# Shaping an antibody interface against a DUF2789 protein

The target is a DUF2789 domain-containing protein from Oceanospirillaceae.

Target sequence: MLYYDTEMQQLFKQLGLNDDPDSIDDFIEQNKIYTHELHIADAPCWSKSQSDFLRESIYYDSKWSDSIDELDIILRN

Starting antibody Fv: VH: EVQLLESGPGLVKPSQTLSLTCTVSGGSIRRRYFDWSWIRQHPGKGLEWIGYISGSGSTNYNPSLKSRVAMSVDTSKNQFSLTLSSVTAADTAVYYCARQNKEYRSLAIWGQGTLVTVSS VL: DIQMTQSPSSLSASVGDRVTIACRASQSISSKLNWYQQKPGKAPKLLIYAADKLLSGVPSRFSGSGSGTDFTLTISSVRPEDFATYFCQQAYSYPLTFGQGTKVDIK

Backbone model:
């Protein structure tokens, strides 16, 4: 069972997704990214608003940027 | 908040190698969606992009300088560096390091700049 | 290399004036153009990316437009802090290249 810190759970809540650990595990397993060049915000699992949020958060170094970097790593594992 | 600071000698003699280091604070040099760039500004002239290095060490250099330029990254020190060999007076400029967005190729975060003078 | 030509090279304006700066690329660069402001002794500051996208924290009196080869930076009502030199930069292909700058001075 993977542990997710409070910031990861808050990121999922901000994205409008279920933020319990089992739901996060399911999301990650269902939405793995296998294309090395694909930007995380361009992954097919996101709505337009989710994609825009991710892209802007990365560009402006928002409080979410560290959690998004971690999610990016996990999704590509 | 991410900040960049250039360091290195301000005076370099002709034919020597100019060497500069940029220290990154408030964020990791390994950020996936950014490259680390050097830009220079000659006195009374515009800006010249020198090149970039990625956090993984991949480089891209301005062809006008490619034969004389090398860049390196030290992730343990959160630093990236520039060397420019065989300098002449034409290399006198203010040198900036900057964080380059991979997607937009925009330079939103700059160091304060360091003047390098090439003179005997 | 893609050459970027700015016009005018300098202009004078009074506080409250509408200021327009043009940037022309030697070939089409789509909308891949960035604008910077530089004050004496300071690094350039990014204002606009992707031709028309305003960076967070930049005043809304700044706007960008254009695509292809012809681009414009507009300051709708210039303020004292806007007297500076402005650069465009193409982001379409390497090497990245800048315009020669447009100096905006007080009239």
């Amino acid at each position: 069972m993977l542990y997710y810190d409070t910031e990861m759970q808050q990121l999922f809540k901000q994205l409008g997704l279920n933020d319990d650990p089992d739901s996060i595990d399911d999301f990650i397993e269902q939405n793995k990214i296998y294309t090395h060049e694909l930007h995380i915000a361009d992954a097919p699992c996101w709505s337009k608003s989710q994609s825009d949020f991710l892209r802007e958060s990365i560009y402006y170094d928002s409080k979410w940027s560290d959690s998004i970097d971690e999610l990016d790593i996990i999704l590509r594992n | 908040e991410v900040q960049l600071l250039e360091s290195g000698p301000g005076l370099v003699k002709p034919s020597q190698t100019l060497s500069l280091t940029c220290t990154v604070s408030g964020g990791s040099i390994r950020r996936r969606y950014f490259d680390w760039s050097w830009i220079r500004q000659h006195p009374g002239k515009g800006l010249e992009w020198i090149g970039y290095i990625s956090g993984s060490g991949s480089t891209n250099y301005n062809p006008s300088l490619k034969s004389r330029v090398a860049m390196s990254v030290d992730t343990s020190k959160n630093q990236f560096s520039l060397t420019l060999s065989s300098v002449t007076a034409a290399d006198t400029a203010v040198y900036y390091c900057a964080r380059q967005n991979k997607e937009y190729r925009s330079l939103a975060i700059w160091g304060q700049g360091t003047l390098v003078t090439v003179s005997s | 290399d893609i050459q970027m030509t700015q016009s005018p090279s300098s202009l004078s304006a009074s506080v409250g004036d509408r200021v327009t700066i043009a940037c022309r690329a030697s070939q089409s660069i789509s909308s891949k153009l960035n604008w910077y402001q530089q004050k004496p002794g300071k690094a350039p500051k990014l204002l606009i990316y992707a031709a028309d996208k305003l960076l967070s924290g930049v005043p809304s009196r700044f706007s960008g437009s254009g695509s292809g080869t012809d681009f414009t930076l507009t300051i709708s009502s210039v303020r004292p802090e806007d007297f500076a030199t402005y650069f465009c930069q193409q982001a379409y292909s390497y090497p990245l290249t800048f315009g020669q700058g447009t100096k905006v001075d007080i009239k």

Every structure here is predicted, and every verdict on binding is computed from those models rather than measured.

## Heavy CDR-H1 and CDR-H3

Round 1 makes heavy Arg32Met and Tyr33Met in CDR-H1 (numbering runs sequentially along each chain). Arg32 forms a salt bridge with target Asp72, hydrogen-bonds to the target's His36 backbone and lies against its like-charged Arg76. Tyr33 nestles among target His39, Ile40, Ile58 and Asp72, hydrogen-bonding to Asp72, Arg76 and the Ile40 backbone.

The pair is computed to be strongly unfavorable, and no reliable binding pose emerges. Methionine probably cannot replace this polar network.

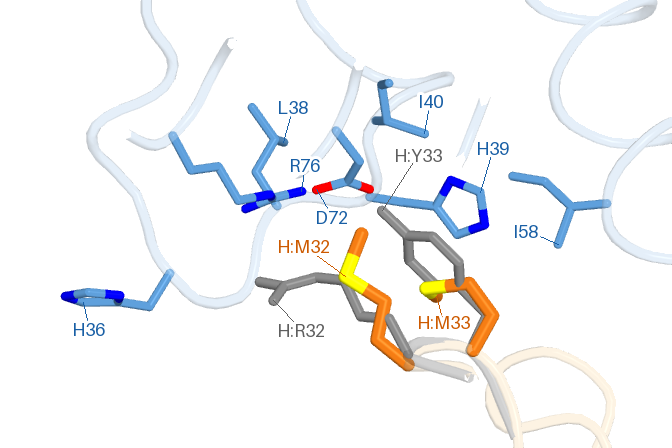
Heavy Arg32Met and Tyr33Met are overlaid on the earlier pose near target His36, Ile40, Asp72 and Arg76, with old side chains gray, new ones orange and target residues blue. Each close-up shows one of several predicted models, with close polar atoms joined by dashes; the text follows the consensus of the predictions, so the two can differ.

Round 2 combines heavy Tyr33Ser with heavy Phe34Leu, replacing neighboring rings that both touch target Ile58. The result is computed to be highly unfavorable, again with the antibody's placement uncertain. Serine keeps a hydroxyl but is likely too short to reach tyrosine's partners.

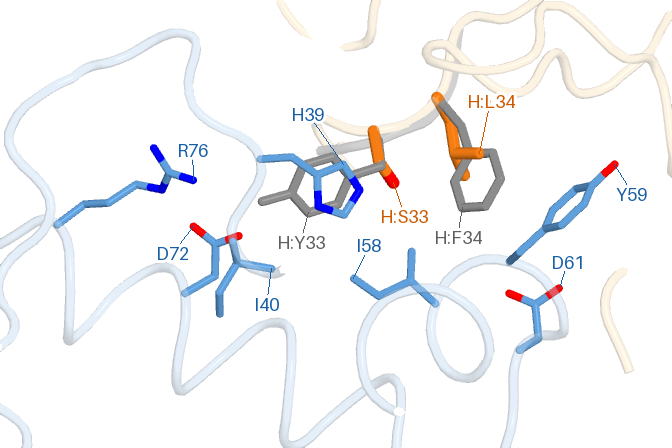
Heavy Tyr33Ser and Phe34Leu are overlaid on the earlier pose near target Ile40, Ile58 and Asp72.

In round 3, heavy Phe34Val changes the contact with target Ile58, while heavy Asn101Trp changes a CDR-H3 residue resting on target Tyr59. Together they are computed to be very unfavorable. Without a trustworthy pose, lost packing and crowding by tryptophan are only guesses at the cause.

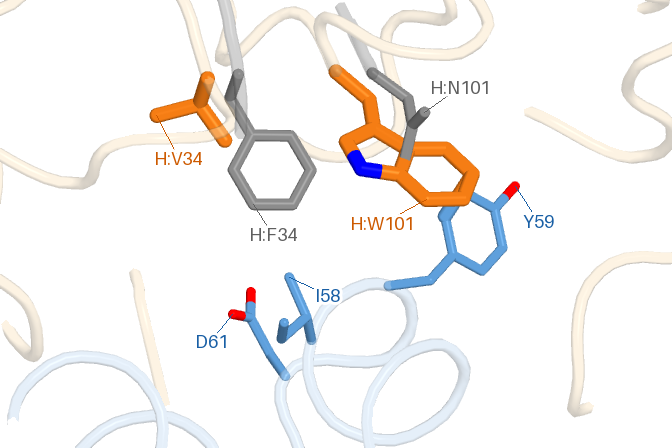
Heavy Phe34Val and Asn101Trp appear with target Ile58, Tyr59 and Asp61.

Round 4 tries heavy Arg31Gln and Ser106Arg. Arg31 forms salt bridges with target Asp61 and Asp69, and Ser106 hydrogen-bonds to target Tyr59. These mutations are computed to be strongly unfavorable, so the starting sequence remains the working design. The model settles on no dependable pose, but removing a positive charge beside aspartates is a plausible cost.

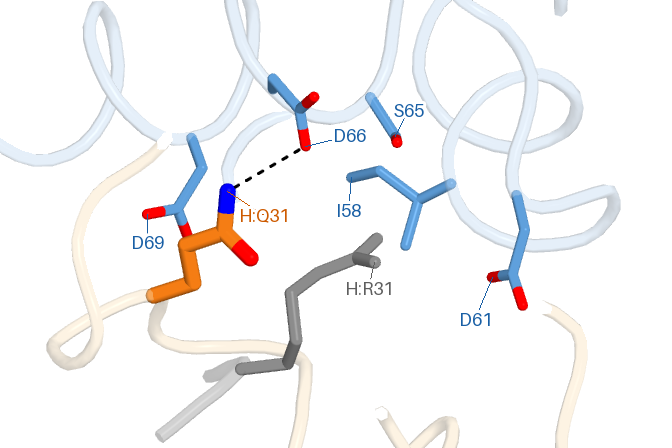
Heavy Arg31Gln is shown with target Asp61, Asp66 and Asp69.

## Around target Tyr59 and Tyr60

Round 5 pairs heavy Asn101Asp, beside target Tyr59, with light Ser56Arg in CDR-L2. Ser56 touches target Tyr60 and hydrogen-bonds to it through the serine's own backbone. The pair is computed to be strongly favorable and enters the working design.

Both new residues keep the old contacts. Light Arg56 adds a salt bridge to target Glu56, and heavy Arg31 now packs against target Asp69. The added charge pairing may help on this acidic target, though neither mutation is tested alone.

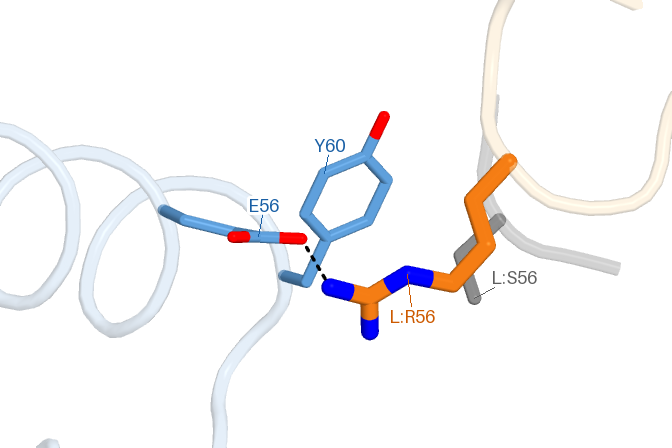
Light Ser56Arg is shown with target Glu56 and Tyr60.

Round 6 makes heavy Ser106Asp and light Leu55Tyr. The serine hydrogen-bonds to target Tyr59, and the leucine lies against target Tyr59 and Tyr60. The combination is computed to be favorable, and both mutations are carried forward.

Heavy Asp106 keeps the hydrogen bond and adds packing against target Tyr59, while light Tyr55 touches both target rings. Light Arg56 gains a hydrogen bond to the target's Tyr60 backbone, although heavy Arg31 loses its recent packing. A closer fit around the target tyrosines may explain the gain.

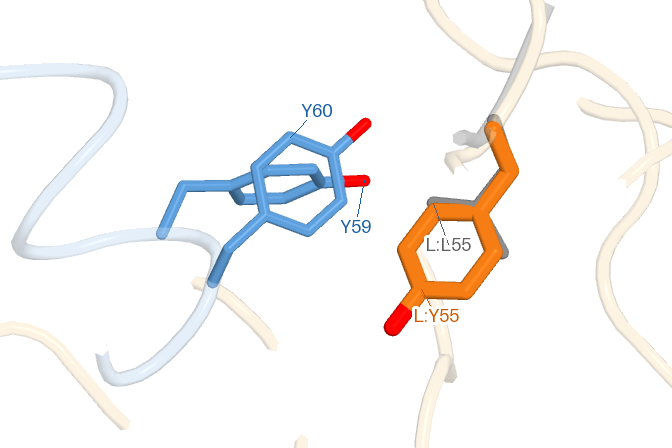
Light Leu55Tyr appears beside target Tyr59 and Tyr60.

## Heavy CDR-H1, target Ile58 and the nearby aspartates

Round 7 introduces heavy Tyr33Lys and Ile109Asp. Tyr33 holds its network around target Ile40 and Asp72, whereas Ile109, in CDR-H3, only grazes target Asp61. The change is computed to be very unfavorable.

Heavy Lys33 still touches target Ile58 and forms a salt bridge with Asp72, but it loses the target's His39 and Ile40 and sits near its positive Arg76. Heavy Asp109 makes no lasting contact. A salt bridge seems a poor substitute for a ring that both packs and hydrogen-bonds.

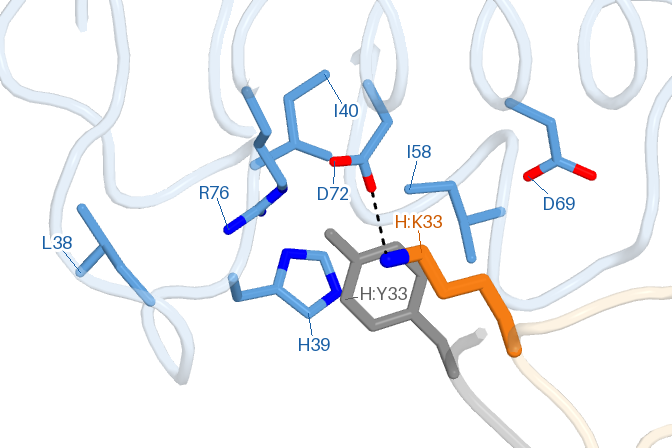
Heavy Tyr33Lys is shown among target His39, Ile40, Ile58, Asp72 and Arg76.

Round 8 tests heavy Arg32Tyr, at the salt bridge to target Asp72, with light Tyr55Phe, against target Tyr59 and Tyr60. This variant is computed to be unfavorable. Heavy Tyr32 merely brushes target Asp69. Light Phe55 keeps its ring contacts, but light Arg56 loses its bond to the target's Tyr60 backbone. Polar contacts are given up for little new packing, which may be the cost.

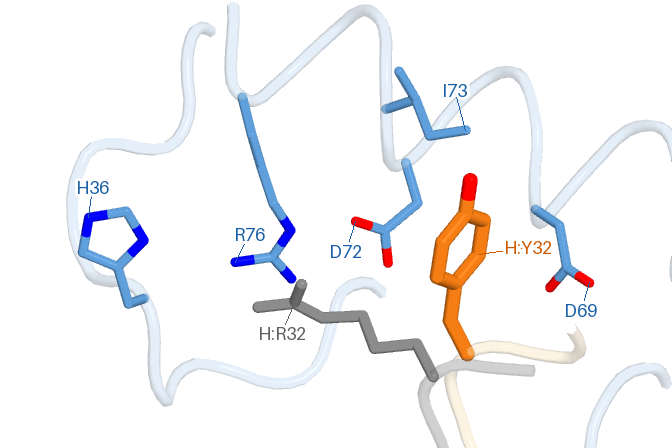
Heavy Arg32Tyr appears with target His36, Asp69, Asp72 and Arg76.

Round 9 makes heavy Phe34Lys and the light framework mutation Tyr49Trp, whose original rings touch target Ile58 and Tyr59, respectively. The outcome is computed to be about neutral, and the working design stays as it is.

Heavy Lys34 hydrogen-bonds to the backbone of target Ile58 and Tyr59, and light Trp49 both packs against Tyr59 and hydrogen-bonds to it. The new bonds may offset the lost phenylalanine packing.

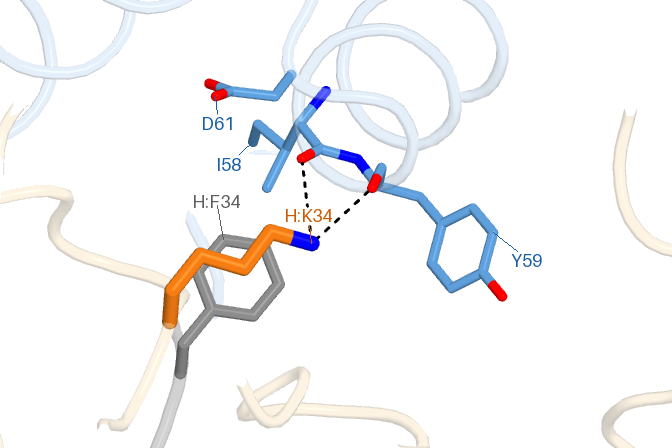
Heavy Phe34Lys is shown with target Ile58, Tyr59 and Asp61.

In round 10, heavy Phe34Trp enlarges the ring on target Ile58, and light Tyr55Asn replaces the one on target Tyr59 and Tyr60. The pair is computed to be strongly unfavorable.

Heavy Trp34 reaches both Ile58 and Tyr59 of the target, but light Asn55 scarcely meets either tyrosine. Hydrogen bonds disappear between heavy Tyr33 and target Arg76, and between light Arg56 and the target's Tyr60 backbone. Lost light-chain packing is a likely cause, though tryptophan may also disturb its neighbor.

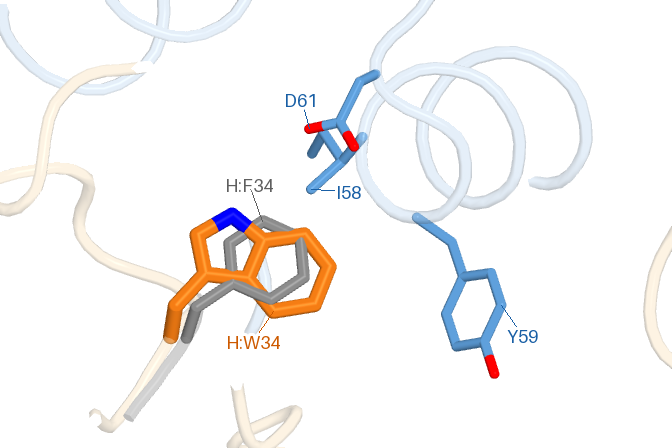
Heavy Phe34Trp appears near target Ile58, Tyr59 and Asp61.

Round 11 combines heavy Arg31Lys and Asp106Tyr. Arg31 pairs with target Asp61 and Asp69, while Asp106 bonds to and packs against target Tyr59. The effect is computed to be highly unfavorable.

Heavy Lys31 keeps target Asp69 but trades Asp61 for Ser65 and Asp66. Heavy Tyr106 hardly touches target Tyr59, and light Tyr49 and Tyr55 lose their packing on it too. The bulkier side chain may disrupt the enclosure around that ring.

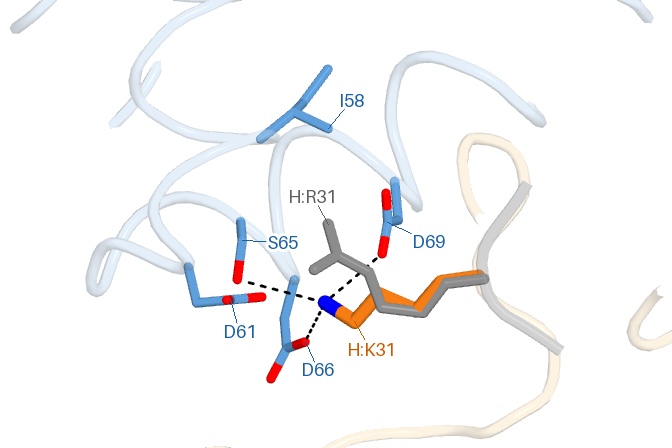
Heavy Arg31Lys is shown with target Asp61, Ser65, Asp66 and Asp69.

Round 12 makes heavy Arg31Tyr, at the same aspartates, and heavy Glu103Trp. Glu103, in CDR-H3, forms a salt bridge with target Arg55 while lying near the like-charged target Asp42. These mutations are computed to be very unfavorable.

Heavy Tyr31 rests on target Ile58 and Asp69, and heavy Trp103 on target Arg55, but the salt bridges are gone. Heavy Tyr33 also loses its bond to the target's Ile40 backbone. Aromatic packing apparently does not make up for charge pairing here.

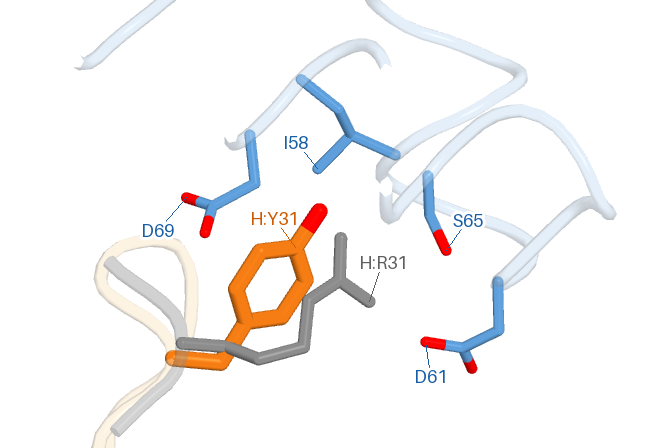
Heavy Arg31Tyr appears with target Ile58, Asp61 and Asp69.

## The light chain and CDR-H3 at the target tyrosines

Round 13 tries light Tyr49Val and Arg56Phe. Tyr49 lies against target Tyr59, and Arg56 packs and hydrogen-bonds with target Tyr60. The pair is computed to be unfavorable. Light Val49 barely reaches its target ring, and light Phe56 keeps the packing without the hydrogen bonds. Either loss could account for the result.

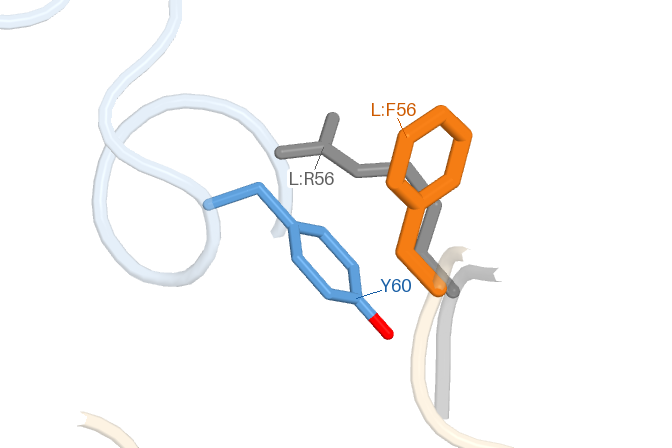
Light Arg56Phe is shown beside target Tyr60.

Round 14 makes light Tyr55Leu and Arg56Ser, restoring the starting residues against target Tyr59 and Tyr60. The reversion is computed to be unfavorable.

Packing persists, but serine lacks arginine's bond to the target's Tyr60 backbone, and heavy Arg31 shifts from target Asp61 to Asp66. Because the heavy sequence is unchanged, light Tyr55 and Arg56 evidently help as a pair, though their separate shares are unknown.

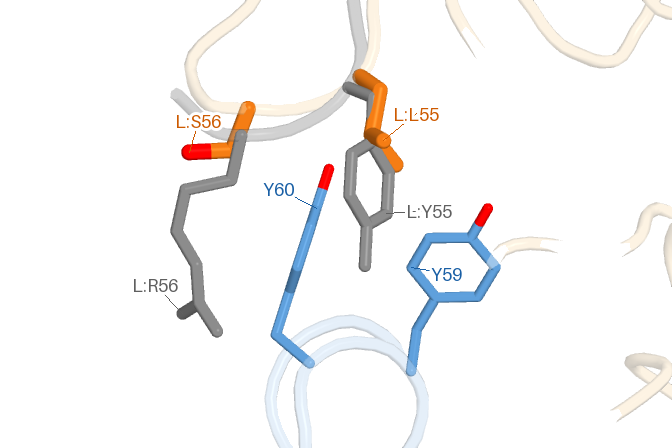
Light Tyr55Leu and Arg56Ser appear with target Tyr59 and Tyr60.

Round 15 introduces heavy Phe34Thr and Tyr104His, replacing rings that touch target Ile58 and Tyr59, respectively. Together they are computed to be unfavorable. Heavy His104 still meets target Tyr59, whereas heavy Thr34 has no stable contact. Unlike the earlier lysine, threonine offers nothing in return for the lost packing, which may be the difference.

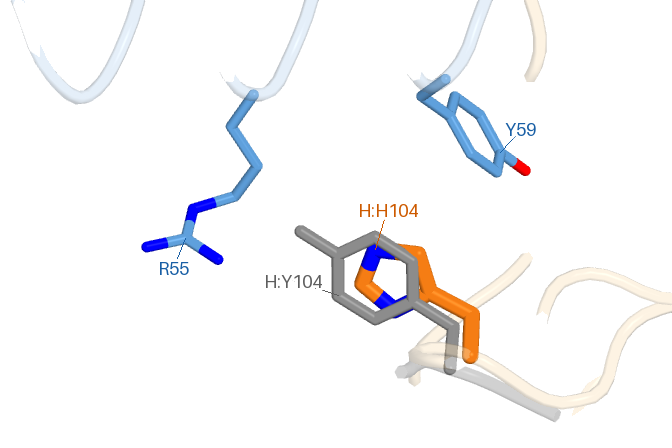
Heavy Tyr104His is shown with target Arg55 and Tyr59.

## Heavy positions 32 and 101, and light position 55

Round 16 makes heavy Arg32Leu and Asp101Ser. Arg32 bonds to target His36 and Asp72 while pressed against the positive target Arg76, and Asp101 touches target Tyr59. The change is computed to be favorable, and both mutations join the working design.

Heavy Leu32 packs against target Asp69, Asp72 and Ile73, and its backbone hydrogen-bonds to Asp69. Heavy Ser101 stays on target Tyr59, now joined by heavy Phe34, and heavy Glu103 gains a hydrogen bond to target His39. Light Arg56 loses its bond to the target's Tyr60 backbone. Fitting against the helix without charge repulsion may outweigh the lost salt bridge, although the serine could also contribute.

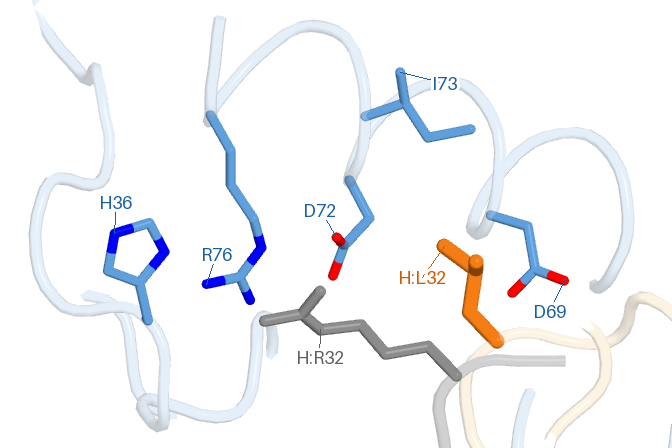
Heavy Arg32Leu appears with target Asp69, Asp72, Ile73 and Arg76.

Round 17 pairs heavy Ser101Gly with light Tyr55Ser. Both old residues touch target Tyr59, and the tyrosine also covers target Tyr60. The result is computed to be strongly unfavorable. Heavy Gly101 has no consistent contact, light Ser55 only skims target Tyr60, and heavy Phe34 leaves target Ile58. These small residues probably leave the target's rings poorly covered.

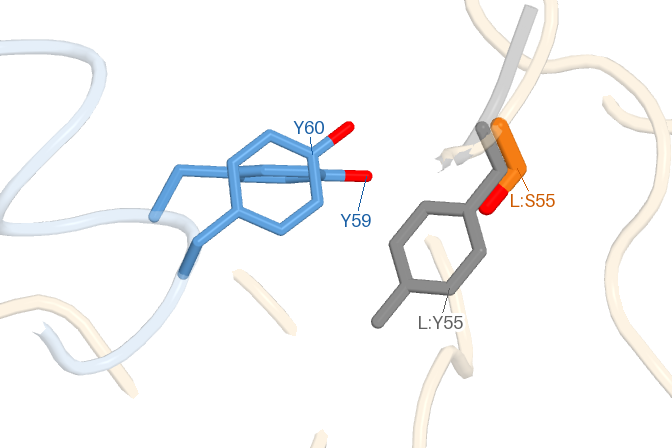
Light Tyr55Ser is shown with target Tyr59 and Tyr60.

## The whole interface

The best design is the one from round 16, computed to be far more favorable than the start. It carries heavy Arg32Leu, Asn101Ser and Ser106Asp with light Leu55Tyr and Ser56Arg, and its interface is predicted with confidence.

Final sequence: VH: EVQLLESGPGLVKPSQTLSLTCTVSGGSIRRLYFDWSWIRQHPGKGLEWIGYISGSGSTNYNPSLKSRVAMSVDTSKNQFSLTLSSVTAADTAVYYCARQSKEYRDLAIWGQGTLVTVSS VL: DIQMTQSPSSLSASVGDRVTIACRASQSISSKLNWYQQKPGKAPKLLIYAADKLYRGVPSRFSGSGSGTDFTLTISSVRPEDFATYFCQQAYSYPLTFGQGTKVDIK

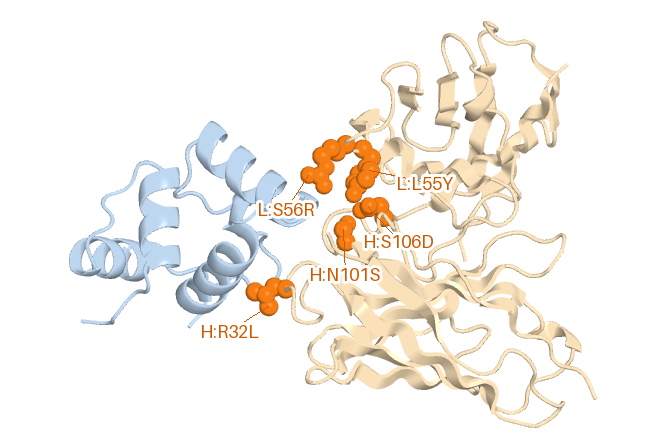
The final complex shows the target in pale blue and the binder in pale orange, with side chains that differ from the start as orange spheres.

Every round changes two residues, so preferences at single positions are inferences. Along the target's acidic surface, the predictions favor arginine at heavy 31, paired with target Asp61 and Asp69. Heavy Arg99, never varied, also pairs with Asp61. They favor leucine at heavy 32 against target Ile73, and tyrosine at heavy 33 to combine packing with hydrogen bonds. Glutamate at heavy 103 complements target Arg55.

Around target Tyr59 and Tyr60, the predictions favor an enclosure of rings from heavy Phe34 and Tyr104 and light Tyr49 and Tyr55. Compact polar residues at heavy 101 and 106 and arginine at light 56 complete it. There is some latitude, since heavy Lys34 with light Trp49 fares about equally well.

The predictions argue against replacing heavy Tyr33, removing the charge at heavy 31, putting bulky residues at heavy 101 or 106, and shrinking light 55 to a small polar side chain.